Researcher: The target is a starvation-inducible DNA-binding protein from Bacillaceae, with this sequence: MSYKVSPQSIGFNPAEAERAARAMNQYLANLQVLFIKFHNVHWNVIGMSFFDIHEKTQGLYEHVAVEIDLIAERIKMIGFYPVGSLKEALKLATIKELPSNVDLNGPTVASIVVKDLRKLIAQLREISQNVDSTYTGGFIEDALSYYEKQHWLFSAYLTKE

The starting binder is an antibody Fv: VH: EVKLEESGGGLVQPGGSMKLSCATSGFKFGKFIMDWVRQSPEKGLEWVAEIDRPSFLYATYYAESVKGRFTISRDDSKRRVYLQMNTLRAEDTGIYYCTGSDVYYRRFQYWGQGTLVTVSA VL: DVVMTQTPLSLPVSLGNQASISCRSSQSLVRSNGDNLLHWYLQKPGQSPKLLIYKASNRASGVPDRFSGSGSGTDFTLKISRVEAEDLGVYFCSQTKQIPRTFGSGTKLEIK

The two are predicted to dock like this:
Amino acid sequence: MSYKVSPQSIGFNPAEAERAARAMNQYLANLQVLFIKFHNVHWNVIGMSFFDIHEKTQGLYEHVAVEIDLIAERIKMIGFYPVGSLKEALKLATIKELPSNVDLNGPTVASIVVKDLRKLIAQLREISQNVDSTYTGGFIEDALSYYEKQHWLFSAYLTKE
Amino acid sequence: EVKLEESGGGLVQPGGSMKLSCATSGFKFGKFIMDWVRQSPEKGLEWVAEIDRPSFLYATYYAESVKGRFTISRDDSKRRVYLQMNTLRAEDTGIYYCTGSDVYYRRFQYWGQGTLVTVSA
Amino acid sequence: DVVMTQTPLSLPVSLGNQASISCRSSQSLVRSNGDNLLHWYLQKPGQSPKLLIYKASNRASGVPDRFSGSGSGTDFTLKISRVEAEDLGVYFCSQTKQIPRTFGSGTKLEIK
Repeated sequence: MSYKVSPQSIGFNPAEAERAARAMNQYLANLQVLFIKFHNVHWNVIGMSFFDIHEKTQGLYEHVAVEIDLIAERIKMIGFYPVGSLKEALKLATIKELPSNVDLNGPTVASIVVKDLRKLIAQLREISQNVDSTYTGGFIEDALSYYEKQHWLFSAYLTKE
Repeated sequence: EVKLEESGGGLVQPGGSMKLSCATSGFKFGKFIMDWVRQSPEKGLEWVAEIDRPSFLYATYYAESVKGRFTISRDDSKRRVYLQMNTLRAEDTGIYYCTGSDVYYRRFQYWGQGTLVTVSA
Repeated sequence: DVVMTQTPLSLPVSLGNQASISCRSSQSLVRSNGDNLLHWYLQKPGQSPKLLIYKASNRASGVPDRFSGSGSGTDFTLKISRVEAEDLGVYFCSQTKQIPRTFGSGTKLEIK
């Protein structure tokens, strides 16, 4: 199908829109990796913190699923194709997968989550500083707020004693 | 301590090719967006090409006047930026500056001394 | 493309006097966070351009406080409160809000 939504048709500079789309696609790729990674830790957490970590990691991947669609559709709205295959997502992503055959205690899962959230927060800040929010629709700043809160919550869990 | 040094300029006939190089030091090259800007008496300062950082997938952009003829590239391991210029025209004559910034919206923060390209029969 | 118009093209000035250079853009240079993406450069004779003012009003490192930038949206002004001999050269404005990046035609600051 050759139908295309043009960034010019909604008043955007095409080169700046392409830049925004490229930045959002790398973020989208990371979200796609995290969707699977947060399911992995949700299933494989063990120990005394099981119920809390099991519940909170479910909240994470449910939010990630919502964001995957929001970001992908924003890329479409500004005239570009979102990353839509696992092969492409793994190629673009900077967040690393987790092996699926490892049992993890609550503190280990929380530590993994905090590390990945720091990567997301850094990426989102870079996008927010380098791409005008008129192109991203404000979704980058909204995501930043959510993951900063989650970083606080999981970091508080890791605080000793 | 920031240094940008262009090389590879000279005299070339119309239709010819030339490759410019920019050696850089004194900054974290992987965080820098790099540009080529040229200057001529007729057109003044004219932005030519831009190449983004790894975090933006090394995306490239070109002025319309050079699109399809020029290619910007970078080698982060060597901290160098290149401009391959093909199908050169007389209007491509000018001083070519390598320039860059670690802040996207503050372009042209640091400039090299320039290299002269003369396209003449 | 964003067209950048500088006035005057030539500005003779006596040393010690104030100089004022205008730059107008064909489109607003304000990004959503309020920043004005207009920058000023000075090119002294025989040298490459050097950054003087970024984001309309911020002096680059090492730039004397006699240089000031002001303005918003489409109209911007560079002022030099007391011109010194080393301020002579060509002043350029530039926008970086969108691709292609564009420059003004320059204002030559010269004695008398």

Where does it sit?

Modeller: On a mostly helical surface. Numbering runs sequentially along each chain. One side of the target site includes N13, A15, E16, R19 and R22, and the other runs from E126 to S133. CDR-H2 and CDR-H3 reach both sides, CDR-L3 meets the first, and CDR-L1 the second. All structures and binding outcomes here are computed, not measured.

Researcher: What happens with VH S55T and Y104N?

Modeller: Predicted affinity falls sharply. In the starting design, VH S55 hydrogen-bonds to target E126, while VH Y104 hydrogen-bonds to target E16 and R19 and rests against N130. The variant cannot be placed reliably, so there are no new contacts to explain the drop. The starting design remains our reference, the best so far, on which changes are made.

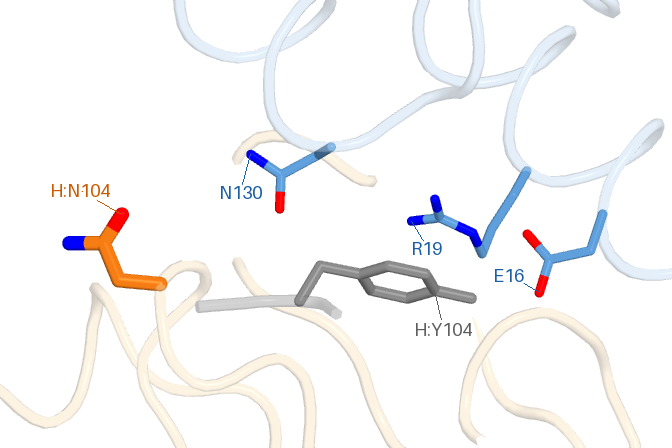
VH Y104N, overlaid on the earlier pose near target E16, R19 and N130, with the old side chain gray, the new one orange and target residues blue. Only one of the repeated predictions is pictured each time, with dashes for its possible hydrogen bonds; the text counts only contacts that most of the models share.

Researcher: And VH P54E, S55T and R106P?

Modeller: Predicted affinity rises, and this becomes the reference. Where proline had no lasting contact, VH E54 touches target T94 and bonds through its backbone to Q26. VH T55 keeps the bond to target E126 and, with its extra methyl group, also packs there. VH position 106 makes no steady contact either way. Elsewhere, VH F56 and L57 gain packing, VH R53 leaves target N130 and the like-charged R19, and VH Y104 loses its bond to target E16. CDR-H2 may be better seated, though no single change is isolated.

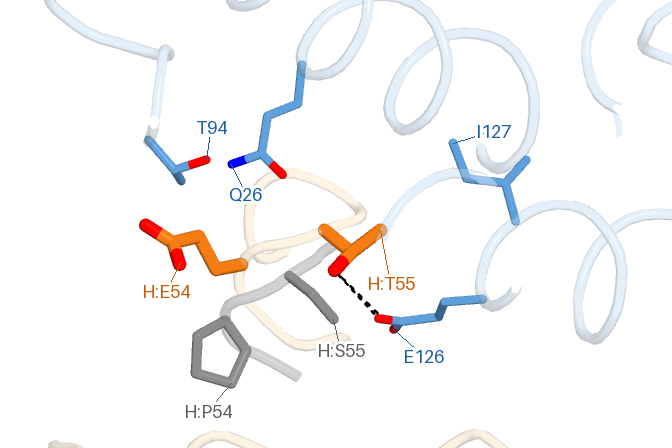
VH S55T and P54E with target Q26, T94, E126 and I127.

Researcher: What about reverting with VH E54P and T55S, while adding VH R107L?

Modeller: There is a large fall in predicted affinity. The reversions keep their hydrogen bonds but give up packing against target T94 and E126. VH L107 removes one positive charge near target R19, yet VH R53 moves back beside it, and VH V103 loses contact with target E126 and N130. The reference stands.

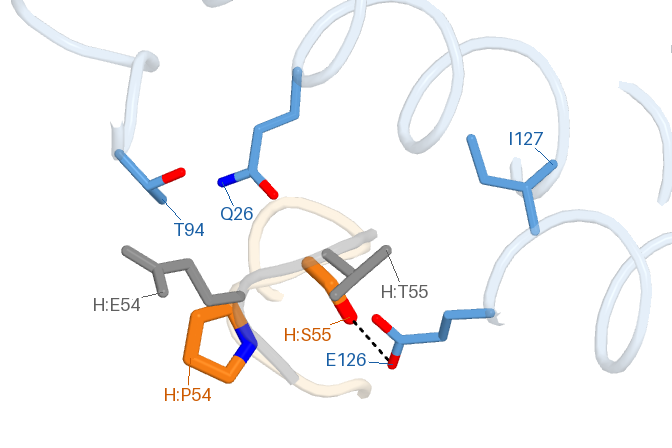
VH T55S and E54P with target Q26, T94, E126 and I127.

Researcher: How does VH R53W fare with VL R31E and R101K?

Modeller: Predicted affinity falls, so none is kept. VH W53 still contacts target E126, with the salt bridge passing to VH K31. VL E31 loses arginine's hydrogen bonds to the target backbone at S128, Q129 and V131, which a carboxylate cannot donate. VL K101, although still positive, loses the salt bridge to target E16, perhaps for lack of reach.

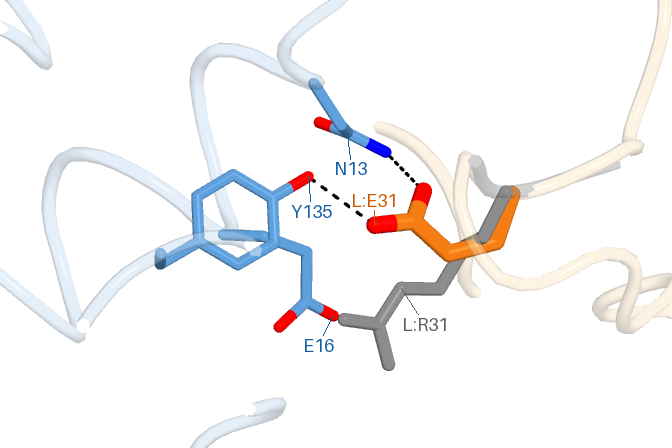
VL R31E, with the old binder overlaid on the new pose, and target N13, E16 and Y135.

Researcher: Suppose hydrophobic residues are exchanged: VH F56L and L57F, plus VL I99L.

Modeller: Predicted affinity falls steeply. VH F56 spans target R19, A23, E126, N130 and V131, whereas leucine reaches only R22 and A23. VH F57 retains target L92 but loses R22 and Q26, and VL L99 loses the backbone bond to target N13. The salt bridge from VH D52 to target R19 goes too. Shape seems to matter beyond hydrophobicity, and the reference stays.

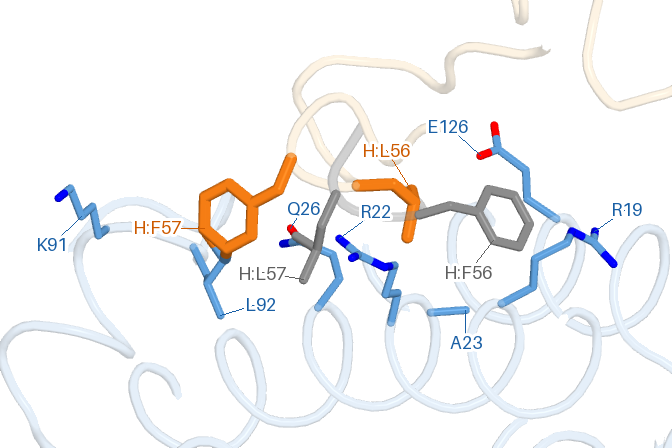
VH F56L and L57F with target R19, R22, A23, Q26, L92 and E126.

Researcher: What do VH R53T, E54Q and Y104N give?

Modeller: A rise in predicted affinity, and a new reference. VH T53 replaces the salt bridge to target E126 with a hydrogen bond, and VH T55 gains packing against target I127. VH Q54 keeps target T94 but loses Q26. VH Y104, which by now lay against target E126 and Q129, gives way to an asparagine that hydrogen-bonds to Q129. The same change accompanied a sharp fall earlier, so its effect probably depends on the surrounding residues.

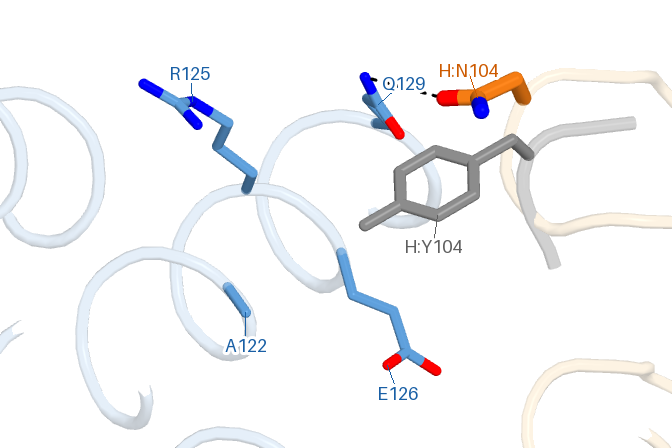
VH Y104N with target A122, R125, E126 and Q129.

Researcher: And VH V103S with VL R31W?

Modeller: Predicted affinity rises again, and both are carried forward. VH S103 preserves valine's contacts with target E126 and N130. VL W31 trades arginine's bonds to the target backbone for packing along Q129 through D132. A broad ring may suit that stretch, though the two changes are not separated.

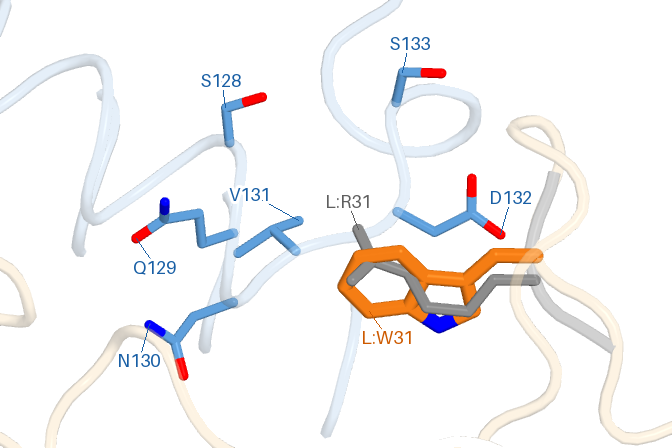
VL R31W beside target S128 through S133.

Researcher: What follows from VH L57F and S103H with VL S32A?

Modeller: Predicted affinity falls a long way, leaving the reference in place. Lacking a hydroxyl, VL A32 loses the side-chain bonds to target D132 and S133. VH F57 adds contact with target N25, but VH H103 loses the backbone bond to target N130, and VH T55, F56 and Y61 each shed a packing contact. The added bulk may displace neighbours.

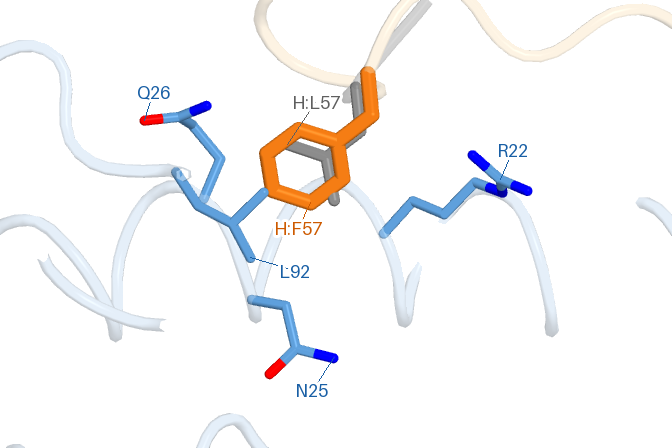
VH L57F with target R22, N25, Q26 and L92.

Researcher: How about VH M34I and VL L37M?

Modeller: Predicted affinity is essentially unchanged. Neither position steadily touches the target before or after, and neither change is adopted.

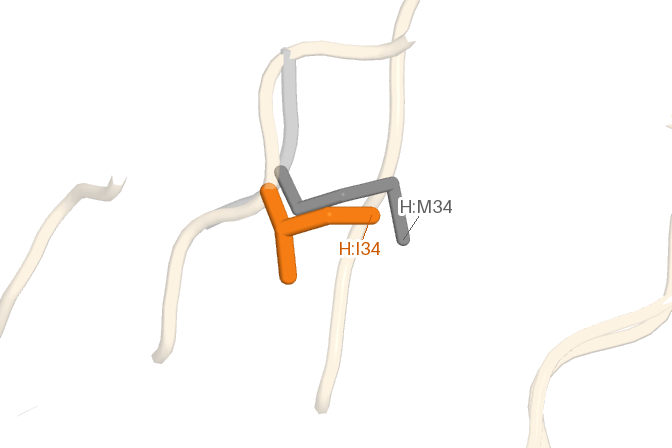
VH M34I, with no target residue close enough to draw.

Researcher: And VH G30S, M34I and D102S?

Modeller: Predicted affinity holds about level. Old and new residues alike make no lasting contact with the target, and the reference stays.

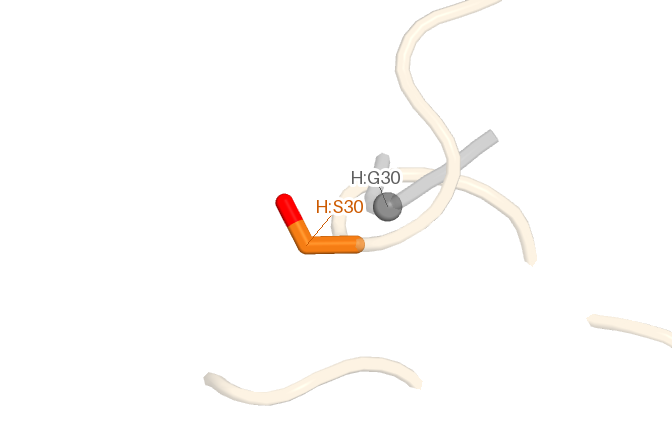
VH G30S, with no target residue within drawing range.

Researcher: What about VH L57R and N104G with VL R101F?

Modeller: This design brings a steep fall in predicted affinity and is set aside. VH R57 puts a positive charge beside target R22, where leucine packed. VH G104 loses the hydrogen bond to target Q129, and VL F101 only grazes target E16, with no salt bridge. Any of these could contribute.

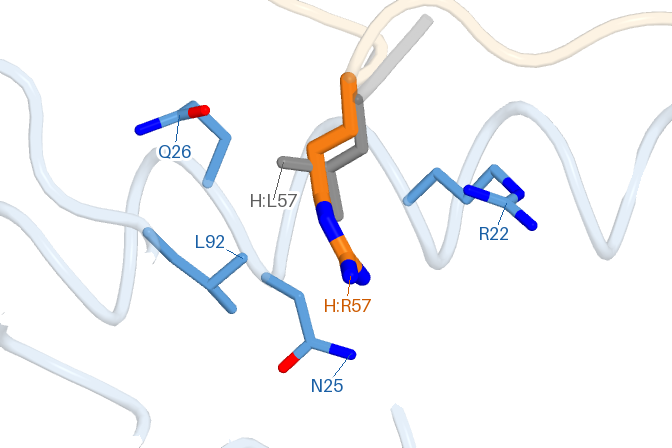
VH L57R with target R22, N25, Q26 and L92.

Researcher: What happens with VH G30S and D52E plus VL L37M?

Modeller: Predicted affinity rises, and all three enter the reference. VH E52, a methylene longer than aspartate, keeps the salt bridge to target R19 and adds packing against it, while VH E50 loses its own bridge to that arginine. VH S30 and VL M37 make no steady contact. A better fit around target R19 is plausible, but VH D52E is not tested alone.

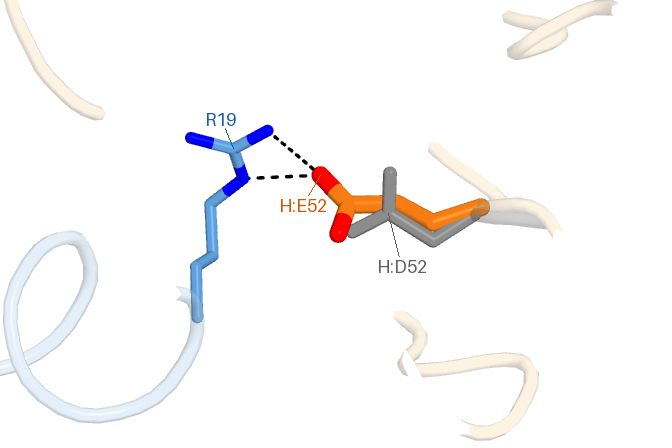
VH D52E with target R19.

Researcher: And VH T55D and F56Y with VL I99S?

Modeller: Predicted affinity falls heavily, so the reference is retained. No dependable pose emerges, leaving only the old contacts as clues. VH D55 would bring a negative charge to target E126, VH Y56 would add a hydroxyl near target A23 and V131, and VL S99 would offer less packing against target A15 and R19.

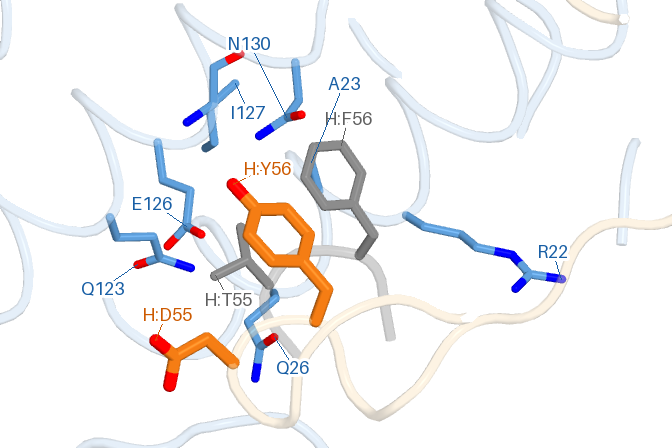
VH F56Y and T55D with target R22, A23, Q26, E126, I127 and N130.

Researcher: VH R107 and VL R101 both lie near target R19. What do VH R107L and VL R101Y do?

Modeller: Predicted affinity falls sharply, and both arginines stay. The changes remove like charges near target R19, but also the hydrogen bond from VH R107 to target N130 and the salt bridge from VL R101 to target E16. Those interactions may outweigh the repulsion.

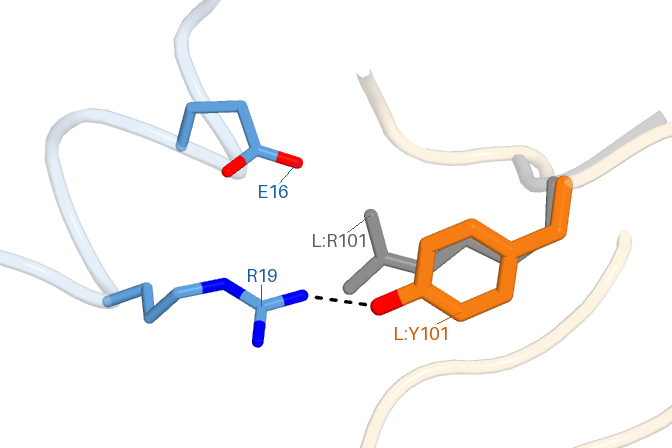
VL R101Y with target E16 and R19.

Researcher: How do VH I33L, E52W and S103H fare?

Modeller: They come with a fall in predicted affinity and are not kept. VH W52 lies against target R19 and N130 but cannot form the salt bridge. VH H103 exchanges serine's contacts with target E126 and Q129 for a backbone bond to N130, while VH position 33 only brushes the target either way. The lost charge pairing may matter, although neighbouring contacts shift too.

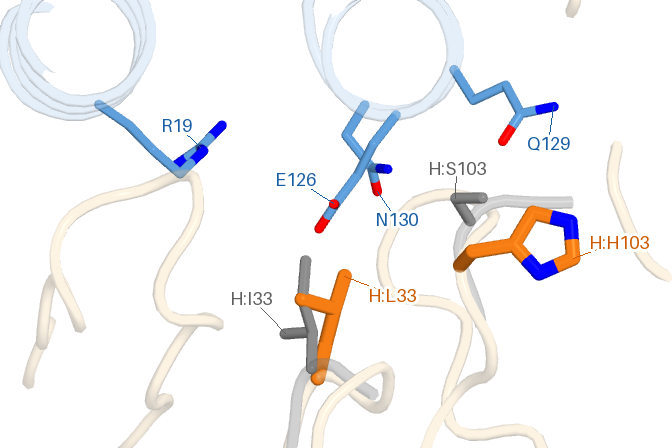
VH S103H and I33L with target R19, E126, Q129 and N130.

Researcher: Which design is best overall?

Modeller: The reference that added VH G30S, VH D52E and VL L37M. It also carries VH R53T, P54Q, S55T, V103S, Y104N and R106P, and VL R31W. Its predicted affinity is far above the start's, and its interface is modelled with confidence.

Its sequence is: VH: EVKLEESGGGLVQPGGSMKLSCATSGFKFSKFIMDWVRQSPEKGLEWVAEIETQTFLYATYYAESVKGRFTISRDDSKRRVYLQMNTLRAEDTGIYYCTGSDSNYPRFQYWGQGTLVTVSA VL: DVVMTQTPLSLPVSLGNQASISCRSSQSLVWSNGDNMLHWYLQKPGQSPKLLIYKASNRASGVPDRFSGSGSGTDFTLKISRVEAEDLGVYFCSQTKQIPRTFGSGTKLEIK

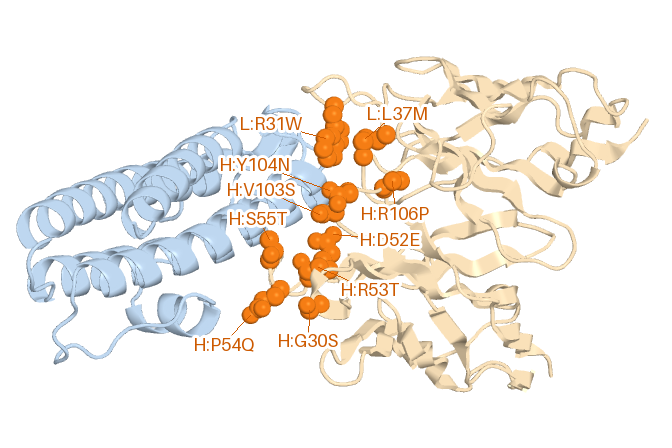
The final complex, with the target pale blue, the binder pale orange and side chains that differ from the start as orange spheres.

Researcher: So what does this target want from a binder?

Modeller: The predictions favor a closely fitted CDR-H2. That means an acid at VH 52 for target R19, threonines at VH 53 and 55 for target E126, phenylalanine at VH 56 to span both sides of the site, and leucine at VH 57 against target R22, Q26 and L92.

Around that core, they favor small polar residues at VH 103 and 104 for target Q129, and arginine at VH 107 for target N130. Tryptophan at VL 31 and serine at VL 32 cover target Q129 through S133, while isoleucine at VL 99 packs against target A15 and R19, and arginine at VL 101 pairs with target E16.

Because the changes come in groups, these preferences are inferences. With that caution, the predictions disfavor an acid at VH 55, arginine or phenylalanine at VH 57, bulky rings at VH 52 or 103, and losing the hydroxyl at VL 32. Every design that replaces VH F56, VH R107, VL I99 or VL R101 falls in predicted affinity, even when the substitute is chemically similar.